Client: The target is plastid large ribosomal subunit protein uL24c, from the PX clade: MEKKRRLKKGDEVKIISGAYKGEFGIIKKVLTKSNKIIVNSINIKVKHIKPSRISQTGNIKRFEFPIHISNVSLRKGVENS

The starting antibody Fv is: VH: QVQLVQSGAEVKKPGSSVKVSCKASGGTYDDLSISWVRQAPGQGLEWMGWILASVDKTNYAQKFQGRVIITADESSNTAYMELNSLKSEDTAVYYCAKSLTIMGLINGRPRPIPVFIWGQGTMVTVSS VL: DIVLTQTPLSLPVSLGDQASISCRSSQSLLDDDGDTYLHWYLQKPGQSPKLLIYKVSNRLSGVPDRFSGSGSGTDFTLKISRVEAEDLGVYFCSQRLGAYRFTFGAGTKLELK

This is the structural model for those sequences.
Amino acid sequence: MEKKRRLKKGDEVKIISGAYKGEFGIIKKVLTKSNKIIVNSINIKVKHIKPSRISQTGNIKRFEFPIHISNVSLRKGVENS
Amino acid sequence: QVQLVQSGAEVKKPGSSVKVSCKASGGTYDDLSISWVRQAPGQGLEWMGWILASVDKTNYAQKFQGRVIITADESSNTAYMELNSLKSEDTAVYYCAKSLTIMGLINGRPRPIPVFIWGQGTMVTVSS
Amino acid sequence: DIVLTQTPLSLPVSLGDQASISCRSSQSLLDDDGDTYLHWYLQKPGQSPKLLIYKVSNRLSGVPDRFSGSGSGTDFTLKISRVEAEDLGVYFCSQRLGAYRFTFGAGTKLELK
Repeated sequence: MEKKRRLKKGDEVKIISGAYKGEFGIIKKVLTKSNKIIVNSINIKVKHIKPSRISQTGNIKRFEFPIHISNVSLRKGVENS
Repeated sequence: QVQLVQSGAEVKKPGSSVKVSCKASGGTYDDLSISWVRQAPGQGLEWMGWILASVDKTNYAQKFQGRVIITADESSNTAYMELNSLKSEDTAVYYCAKSLTIMGLINGRPRPIPVFIWGQGTMVTVSS
Repeated sequence: DIVLTQTPLSLPVSLGDQASISCRSSQSLLDDDGDTYLHWYLQKPGQSPKLLIYKVSNRLSGVPDRFSGSGSGTDFTLKISRVEAEDLGVYFCSQRLGAYRFTFGAGTKLELK
């Protein structure tokens, strides 16, 4: 009886293609115009960040970049239980 | 490197509550994703629950549902675990751990790798 | 919840010995994608756990070939063919059910006799 649903913030997904295939993550943001999502700790790109007092040990910053929705499958949707 | 620093040891009476803090510092991550794990003396590691602050999502192990509250303060990059209605069986070392996936090499190929970064642990003793 | 039971909890060895560490799961770890998400970690004092073996038997680059993982279903083994001093520490098996649920064994301390 279950219907395919739109992906939403908080959904658990599995990456089914690309470099992160086989990994799991939680959707942080849905970019509906481009059919992309940002998934916690997935598709991280590295940028060099100038050293600061606060970031002494981390002069490299990692950012989650968008993934097209065709590269994921829903594992567990957001529910109250 | 990301480091997790926990609050100090506590001695509690049965029926009371404890709230352990876990501050993430260093590194470049702005996403506060923290699991809580405990280890009673002579026992295995027991996952208690998890929070991802950026999407305000928590999940608790069924054993602790109703007794544990995991929260986060993104402005201070600190997560908290509160355990209520303490019993002597809750005597344990409580750890926070940060789980993330990074690209690493397996057989020379870039592959996603799960990594855990652990706090130093907080001893909680529940005694009369 | 899945429980991982490691044996032994302490494994005293001499350098050059073979070591074998067992991990048993309360449920099958075979995922519906056909993969088994059982991993082995080594943790040295003051350090975070470092992954050695991914999905039962896959060694990361830089992990010596004296480490091997095997098993299926609920029973898994990590073997070290010739223990070296750098191999000493606590070994954990771990499983991943999803994005945020992870289970660890209690650990096996590999130490000198």

Where is the site?

Consultant: It covers strands containing target residues 22–28 and 60–64, with neighboring strand and loop residues, and mixes charged and hydrophobic side chains. Numbering is sequential along each chain, not by an antibody scheme. All structures and outcomes here are computed, with no measurements behind them. The starting Fv has no reliable pose.

Client: What does VH Met103→Glu do in CDR-H3?

Consultant: Predicted binding is about unchanged, so the start remains the running best. The new carboxylate finds no lasting partner, and there is no dependable starting pose for comparison.

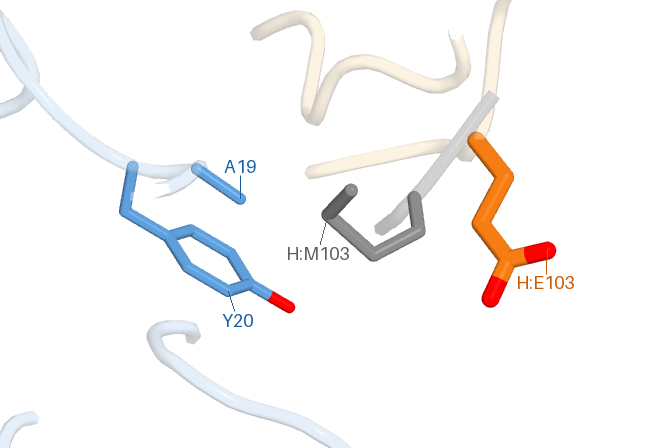
VH Met103→Glu near target Ala19 and Tyr20, with the old side chain gray, the new one orange and target residues blue. In every panel, a dashed line is a polar contact in that particular model; the text follows the consensus of the predictions, so the two can differ.

Client: And VL Tyr37→Asn, in CDR-L1?

Consultant: This mutant is expected to be a stronger binder and becomes the running best. A pose emerges, although Asn37 makes no steady target contact. Removing the bulky ring may let neighboring loops settle, but the contacts don't establish that.

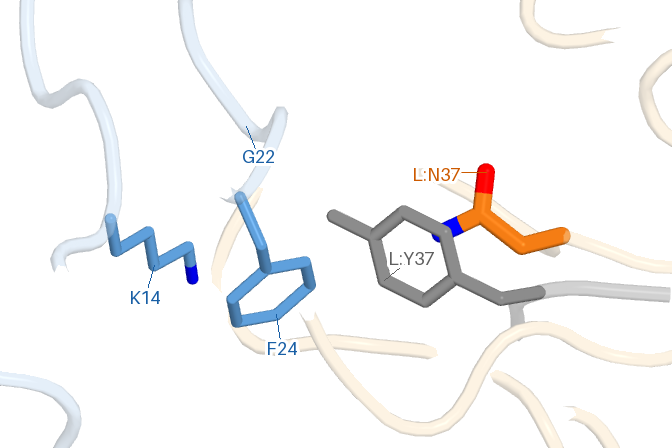
VL Tyr37→Asn with target Lys14, Gly22 and Phe24.

Client: How about VH Ser33→Tyr, in CDR-H1?

Consultant: It is far inferior by the score and is dropped. The serine only grazes target Asn40, and with tyrosine no convincing pose remains. There is probably too little room for a ring.

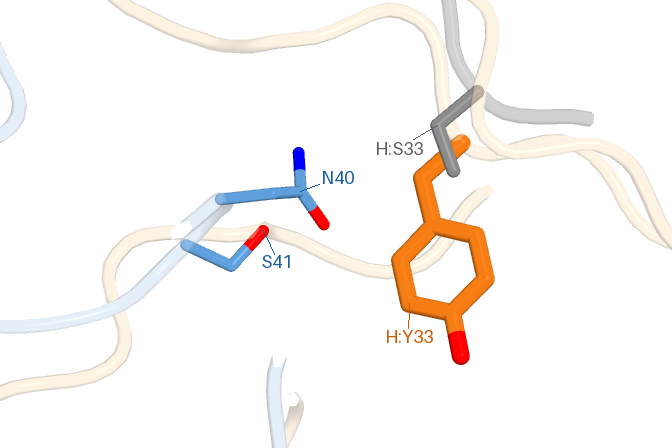
VH Ser33→Tyr laid onto the earlier pose, with target Asn40 and Ser41.

Client: What about VL Tyr54→Leu, in the framework?

Consultant: The score is about level, so Tyr54 stays. Leucine gives up a hydrogen bond to target Glu23, while VH Thr28 and Lys57 lose their contacts with target Arg62 and Gly10. New packing may compensate: VH Thr101 and Pro112 against target Glu23, and VH Met103 against target Tyr20.

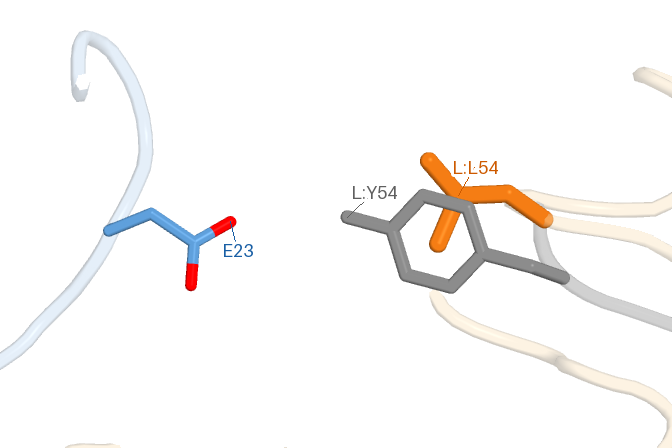
VL Tyr54→Leu with target Glu23.

Client: Take VH Leu52→Thr/Pro114→Leu, in CDR-H2 and CDR-H3.

Consultant: A much weaker binder is expected, and neither mutation is kept. In the running best, Leu52 rests against target Ile26 and Asn40, and Pro114 brushes target Glu23. The mutant has no reliable pose. Lost hydrophobic cover or a loosened loop could be responsible, and the pair can't separate them.

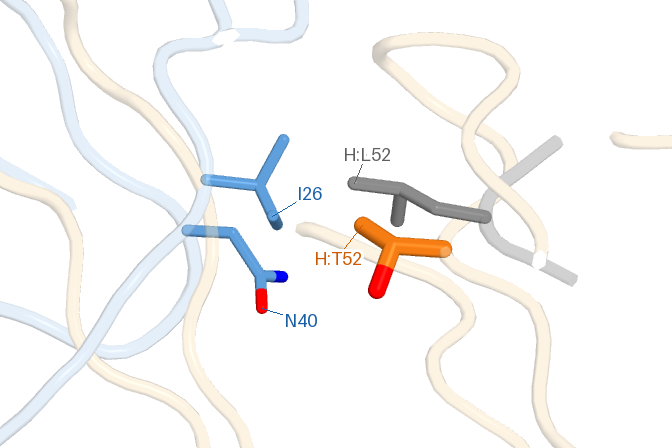
VH Leu52→Thr laid onto the earlier pose, with target Ile26 and Asn40.

Client: And VL Leu97→Asn/Tyr100→Leu, both in CDR-L3?

Consultant: That pair is inferior by the score and is discarded. The backbone hydrogen bond from position 97 to target Arg75 fades to a slight touch, and Leu100 fails to replace the tyrosine's packing on target Ile26. VH Lys57 also leaves Ile26 and VH Thr28 leaves target Arg62, though CDR-H3 gains some packing. Uncovering the isoleucine is one plausible cost.

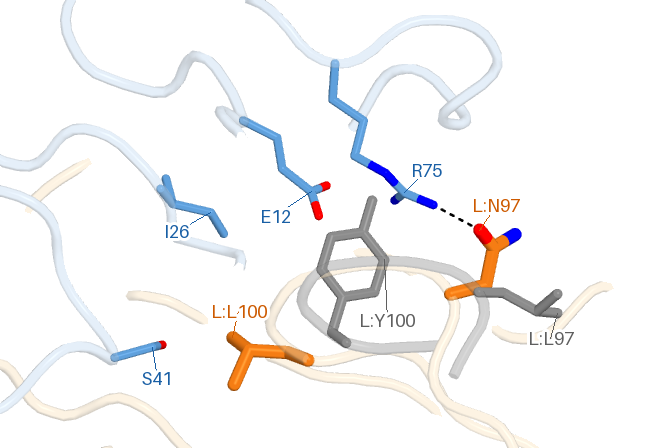
VL Leu97→Asn/Tyr100→Leu with target Glu12, Ile26, Ser41 and Arg75.

Client: What happens with VL Arg96→Met, in the same loop?

Consultant: It is expected to bind far more weakly, so Arg96 stays. The arginine forms a salt bridge with target Glu23. Methionine is long but uncharged, and the pose becomes uncertain, suggesting that the charge pair anchors the Fv.

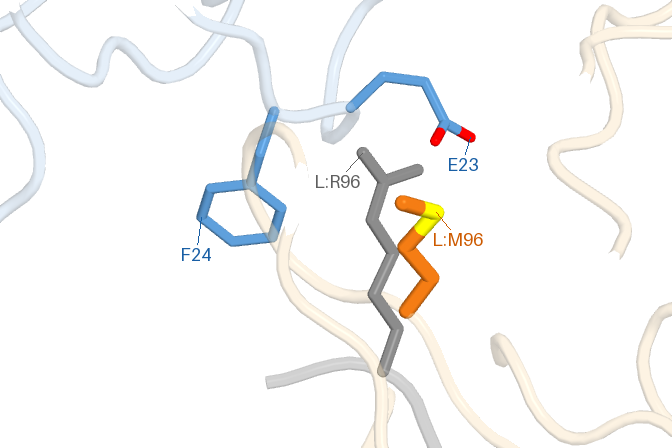
VL Arg96→Met laid onto the earlier pose, with target Glu23 and Phe24.

Client: How does VL Asp33→Ala fare, in CDR-L1?

Consultant: Superior by the score, it becomes the running best. Asp33's salt bridge to target Lys14 goes, but neighboring VL Asp32 takes it over. Ala33 lies against target Lys21, and VL Tyr100 gains contact with target Glu79. One acid apparently suffices for Lys14, freeing position 33 for nonpolar packing.

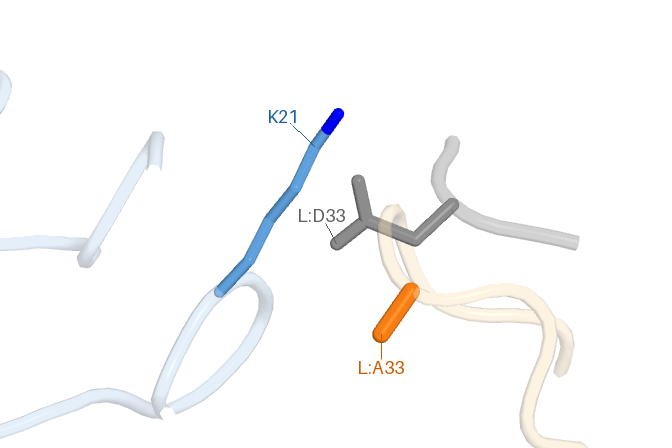
VL Asp33→Ala with target Lys21, the old binder laid onto the new pose.

Client: And VH Pro110→Phe, in CDR-H3?

Consultant: This one is expected to be a weaker binder and is set aside. Neither residue touches the target steadily. VH Met103 gains packing on target Tyr20 while VL Tyr100 loses target Glu79, which doesn't clearly explain the decline.

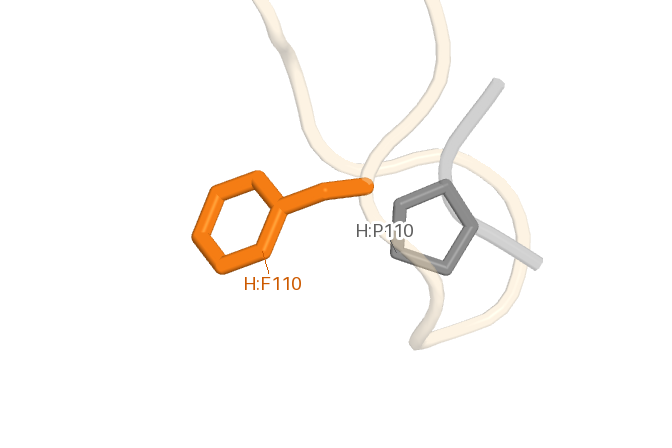
VH Pro110→Phe, with no target residue close enough to draw.

Client: What about VH Pro114→Asp, further along that loop?

Consultant: By the score it is greatly inferior, so proline stays. The light touch on target Glu23 becomes one on target Ser41. VH Asp30 gains a salt bridge to target Arg62, but VH Lys57 loses target Gly10 and VL Tyr100 loses target Glu79. Both mutants replacing Pro114 fare badly, so its ring may hold the loop in shape.

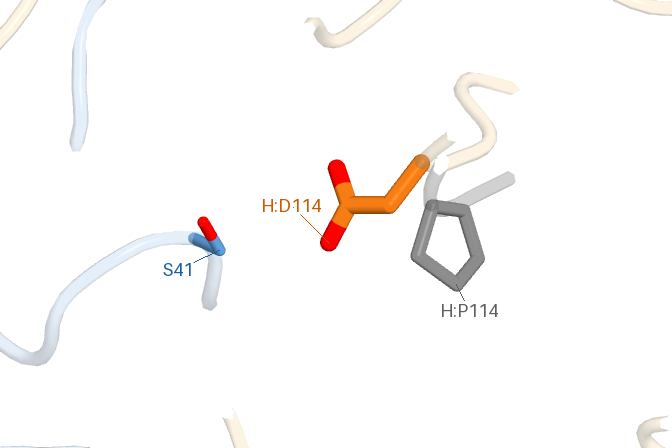
VH Pro114→Asp with target Ser41, the old binder laid onto the new pose.

Client: Consider VH Tyr29→Leu/VL Tyr100→His, in CDR-H1 and CDR-L3.

Consultant: Much weaker binding is predicted, and both tyrosines stay. Tyr29 packs against target Ile44 and Glu64 and hydrogen-bonds to Glu64 and the Ser41 backbone. Leucine, with no ring or hydroxyl, keeps none of this. His100 exchanges packing on target Ile26 and Glu79 for a graze of Glu12, and VH Asp30 ends up near the like-charged target Glu64. Either mutation could account for the loss.

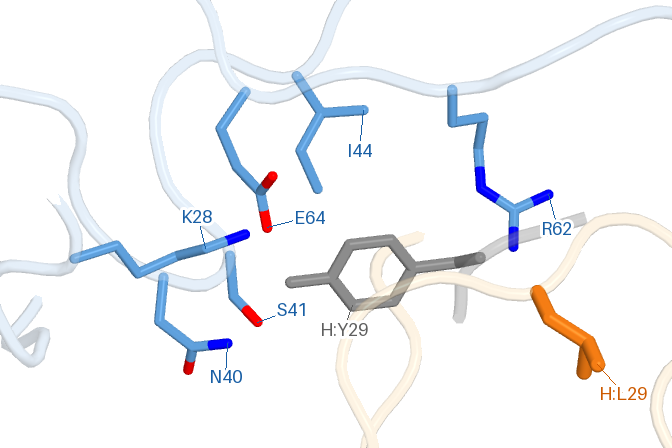
VH Tyr29→Leu with target Lys28, Asn40, Ser41, Ile44, Arg62 and Glu64.

Client: And VH Val115→Glu/VL Ala33→Asp, in CDR-H3 and CDR-L1?

Consultant: The mutant is far inferior by the score and is not kept. Val115 has no steady target contact, Ala33 rests on target Lys21, and with both acids no trustworthy pose remains. An earlier design holds a pose with Asp33, which casts suspicion on Glu115 without isolating it.

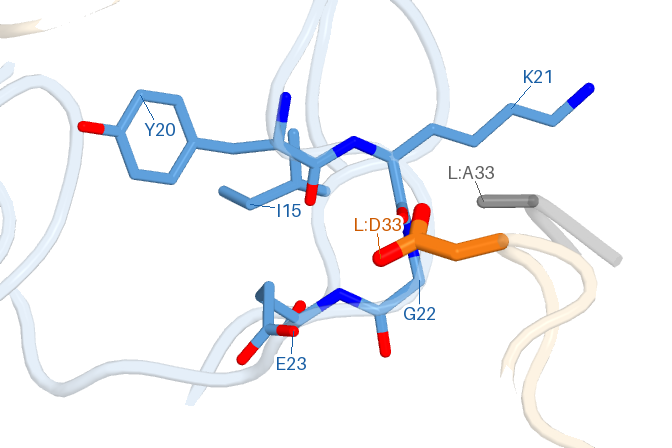
VL Ala33→Asp laid onto the earlier pose, with target Ile15, Tyr20, Lys21, Gly22 and Glu23.

Client: What does VH Ser99→Arg/Pro110→Phe do in CDR-H3?

Consultant: A stronger binder is expected, and the running best takes both mutations. Where serine makes no lasting contact, Arg99 reaches target Glu23 in a salt bridge. Phe110 just skims target Ala19. VH Thr101 gains packing on target Ser41 and Ile44 and a backbone hydrogen bond to Arg62, while VL Tyr100 loses target Glu79. Since Phe110 alone is inferior by the score, the arginine probably drives the gain, though the two may cooperate.

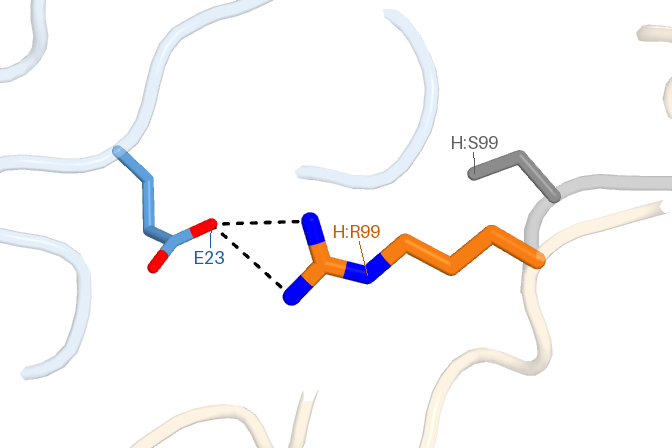
VH Ser99→Arg with target Glu23.

Client: How about VH Asp31→Lys, in CDR-H1?

Consultant: It is expected to be a far weaker binder, so Asp31 stays. Despite lying near target Glu64, the aspartate forms a salt bridge with target Lys28 and a hydrogen bond to Asn40. Lysine keeps neither, plausibly because Lys28 repels it. VH Thr28 and Tyr29 also lose hydrogen bonds to the backbone of target Arg62 and Ser41, and new CDR-H3 contacts evidently don't compensate.

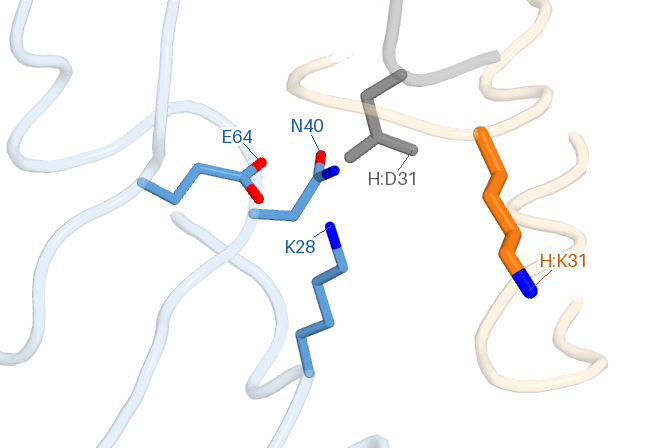
VH Asp31→Lys with target Lys28, Asn40 and Glu64.

Client: And VL Leu97→Asn alone, in CDR-L3?

Consultant: The score barely moves, and Leu97 stays. Asparagine turns a faint contact with target Arg75 into a hydrogen bond, without evident benefit. This points to VL Tyr100→Leu as the costly half of the earlier pair, although the background differs.

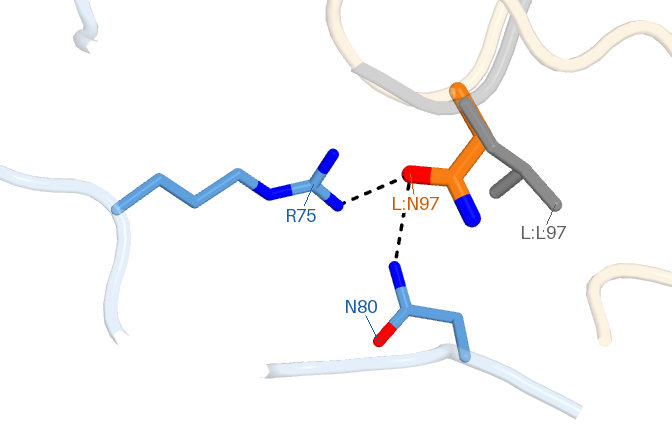
VL Leu97→Asn with target Arg75 and Asn80.

Client: Which design is best overall?

Consultant: The one carrying VH Ser99→Arg/Pro110→Phe and VL Asp33→Ala/Tyr37→Asn. It is far superior to the start by the score, though its predicted interface is only moderately confident. Its sequence is: VH: QVQLVQSGAEVKKPGSSVKVSCKASGGTYDDLSISWVRQAPGQGLEWMGWILASVDKTNYAQKFQGRVIITADESSNTAYMELNSLKSEDTAVYYCAKRLTIMGLINGRFRPIPVFIWGQGTMVTVSS VL: DIVLTQTPLSLPVSLGDQASISCRSSQSLLDDAGDTNLHWYLQKPGQSPKLLIYKVSNRLSGVPDRFSGSGSGTDFTLKISRVEAEDLGVYFCSQRLGAYRFTFGAGTKLELK

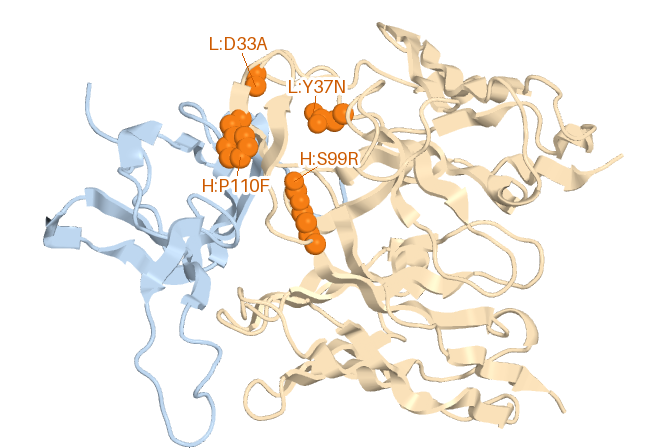
The final complex, with the target pale blue, the binder pale orange and side chains that differ from the start as orange spheres.

Client: So what does this target want from a binder?

Consultant: The predictions favor matched charges around a hydrophobic patch. Target Glu23 takes two arginines, VH Arg99 and VL Arg96. Target Lys28, Lys61 and Lys14 pair with VH Asp31, VH Asp30 and VL Asp32, respectively. Target Ile26 is covered by the large side chains of VH Trp50, VH Leu52 and VL Tyr100, along with VL Ala99. Near target Ile44, Arg62 and Glu64, VH Thr28, Tyr29 and Thr101 combine packing with hydrogen bonds, while VH Met103 and Pro112 lie against target Tyr20.

They also favor small, neutral residues at VH 33, VL 33 and VL 37, and proline at VH 114. They weigh against neutralizing VL Arg96, reversing the charge of VH Asp31, and giving up the tyrosines at VH 29 and VL 100, though those two are only replaced in paired mutations.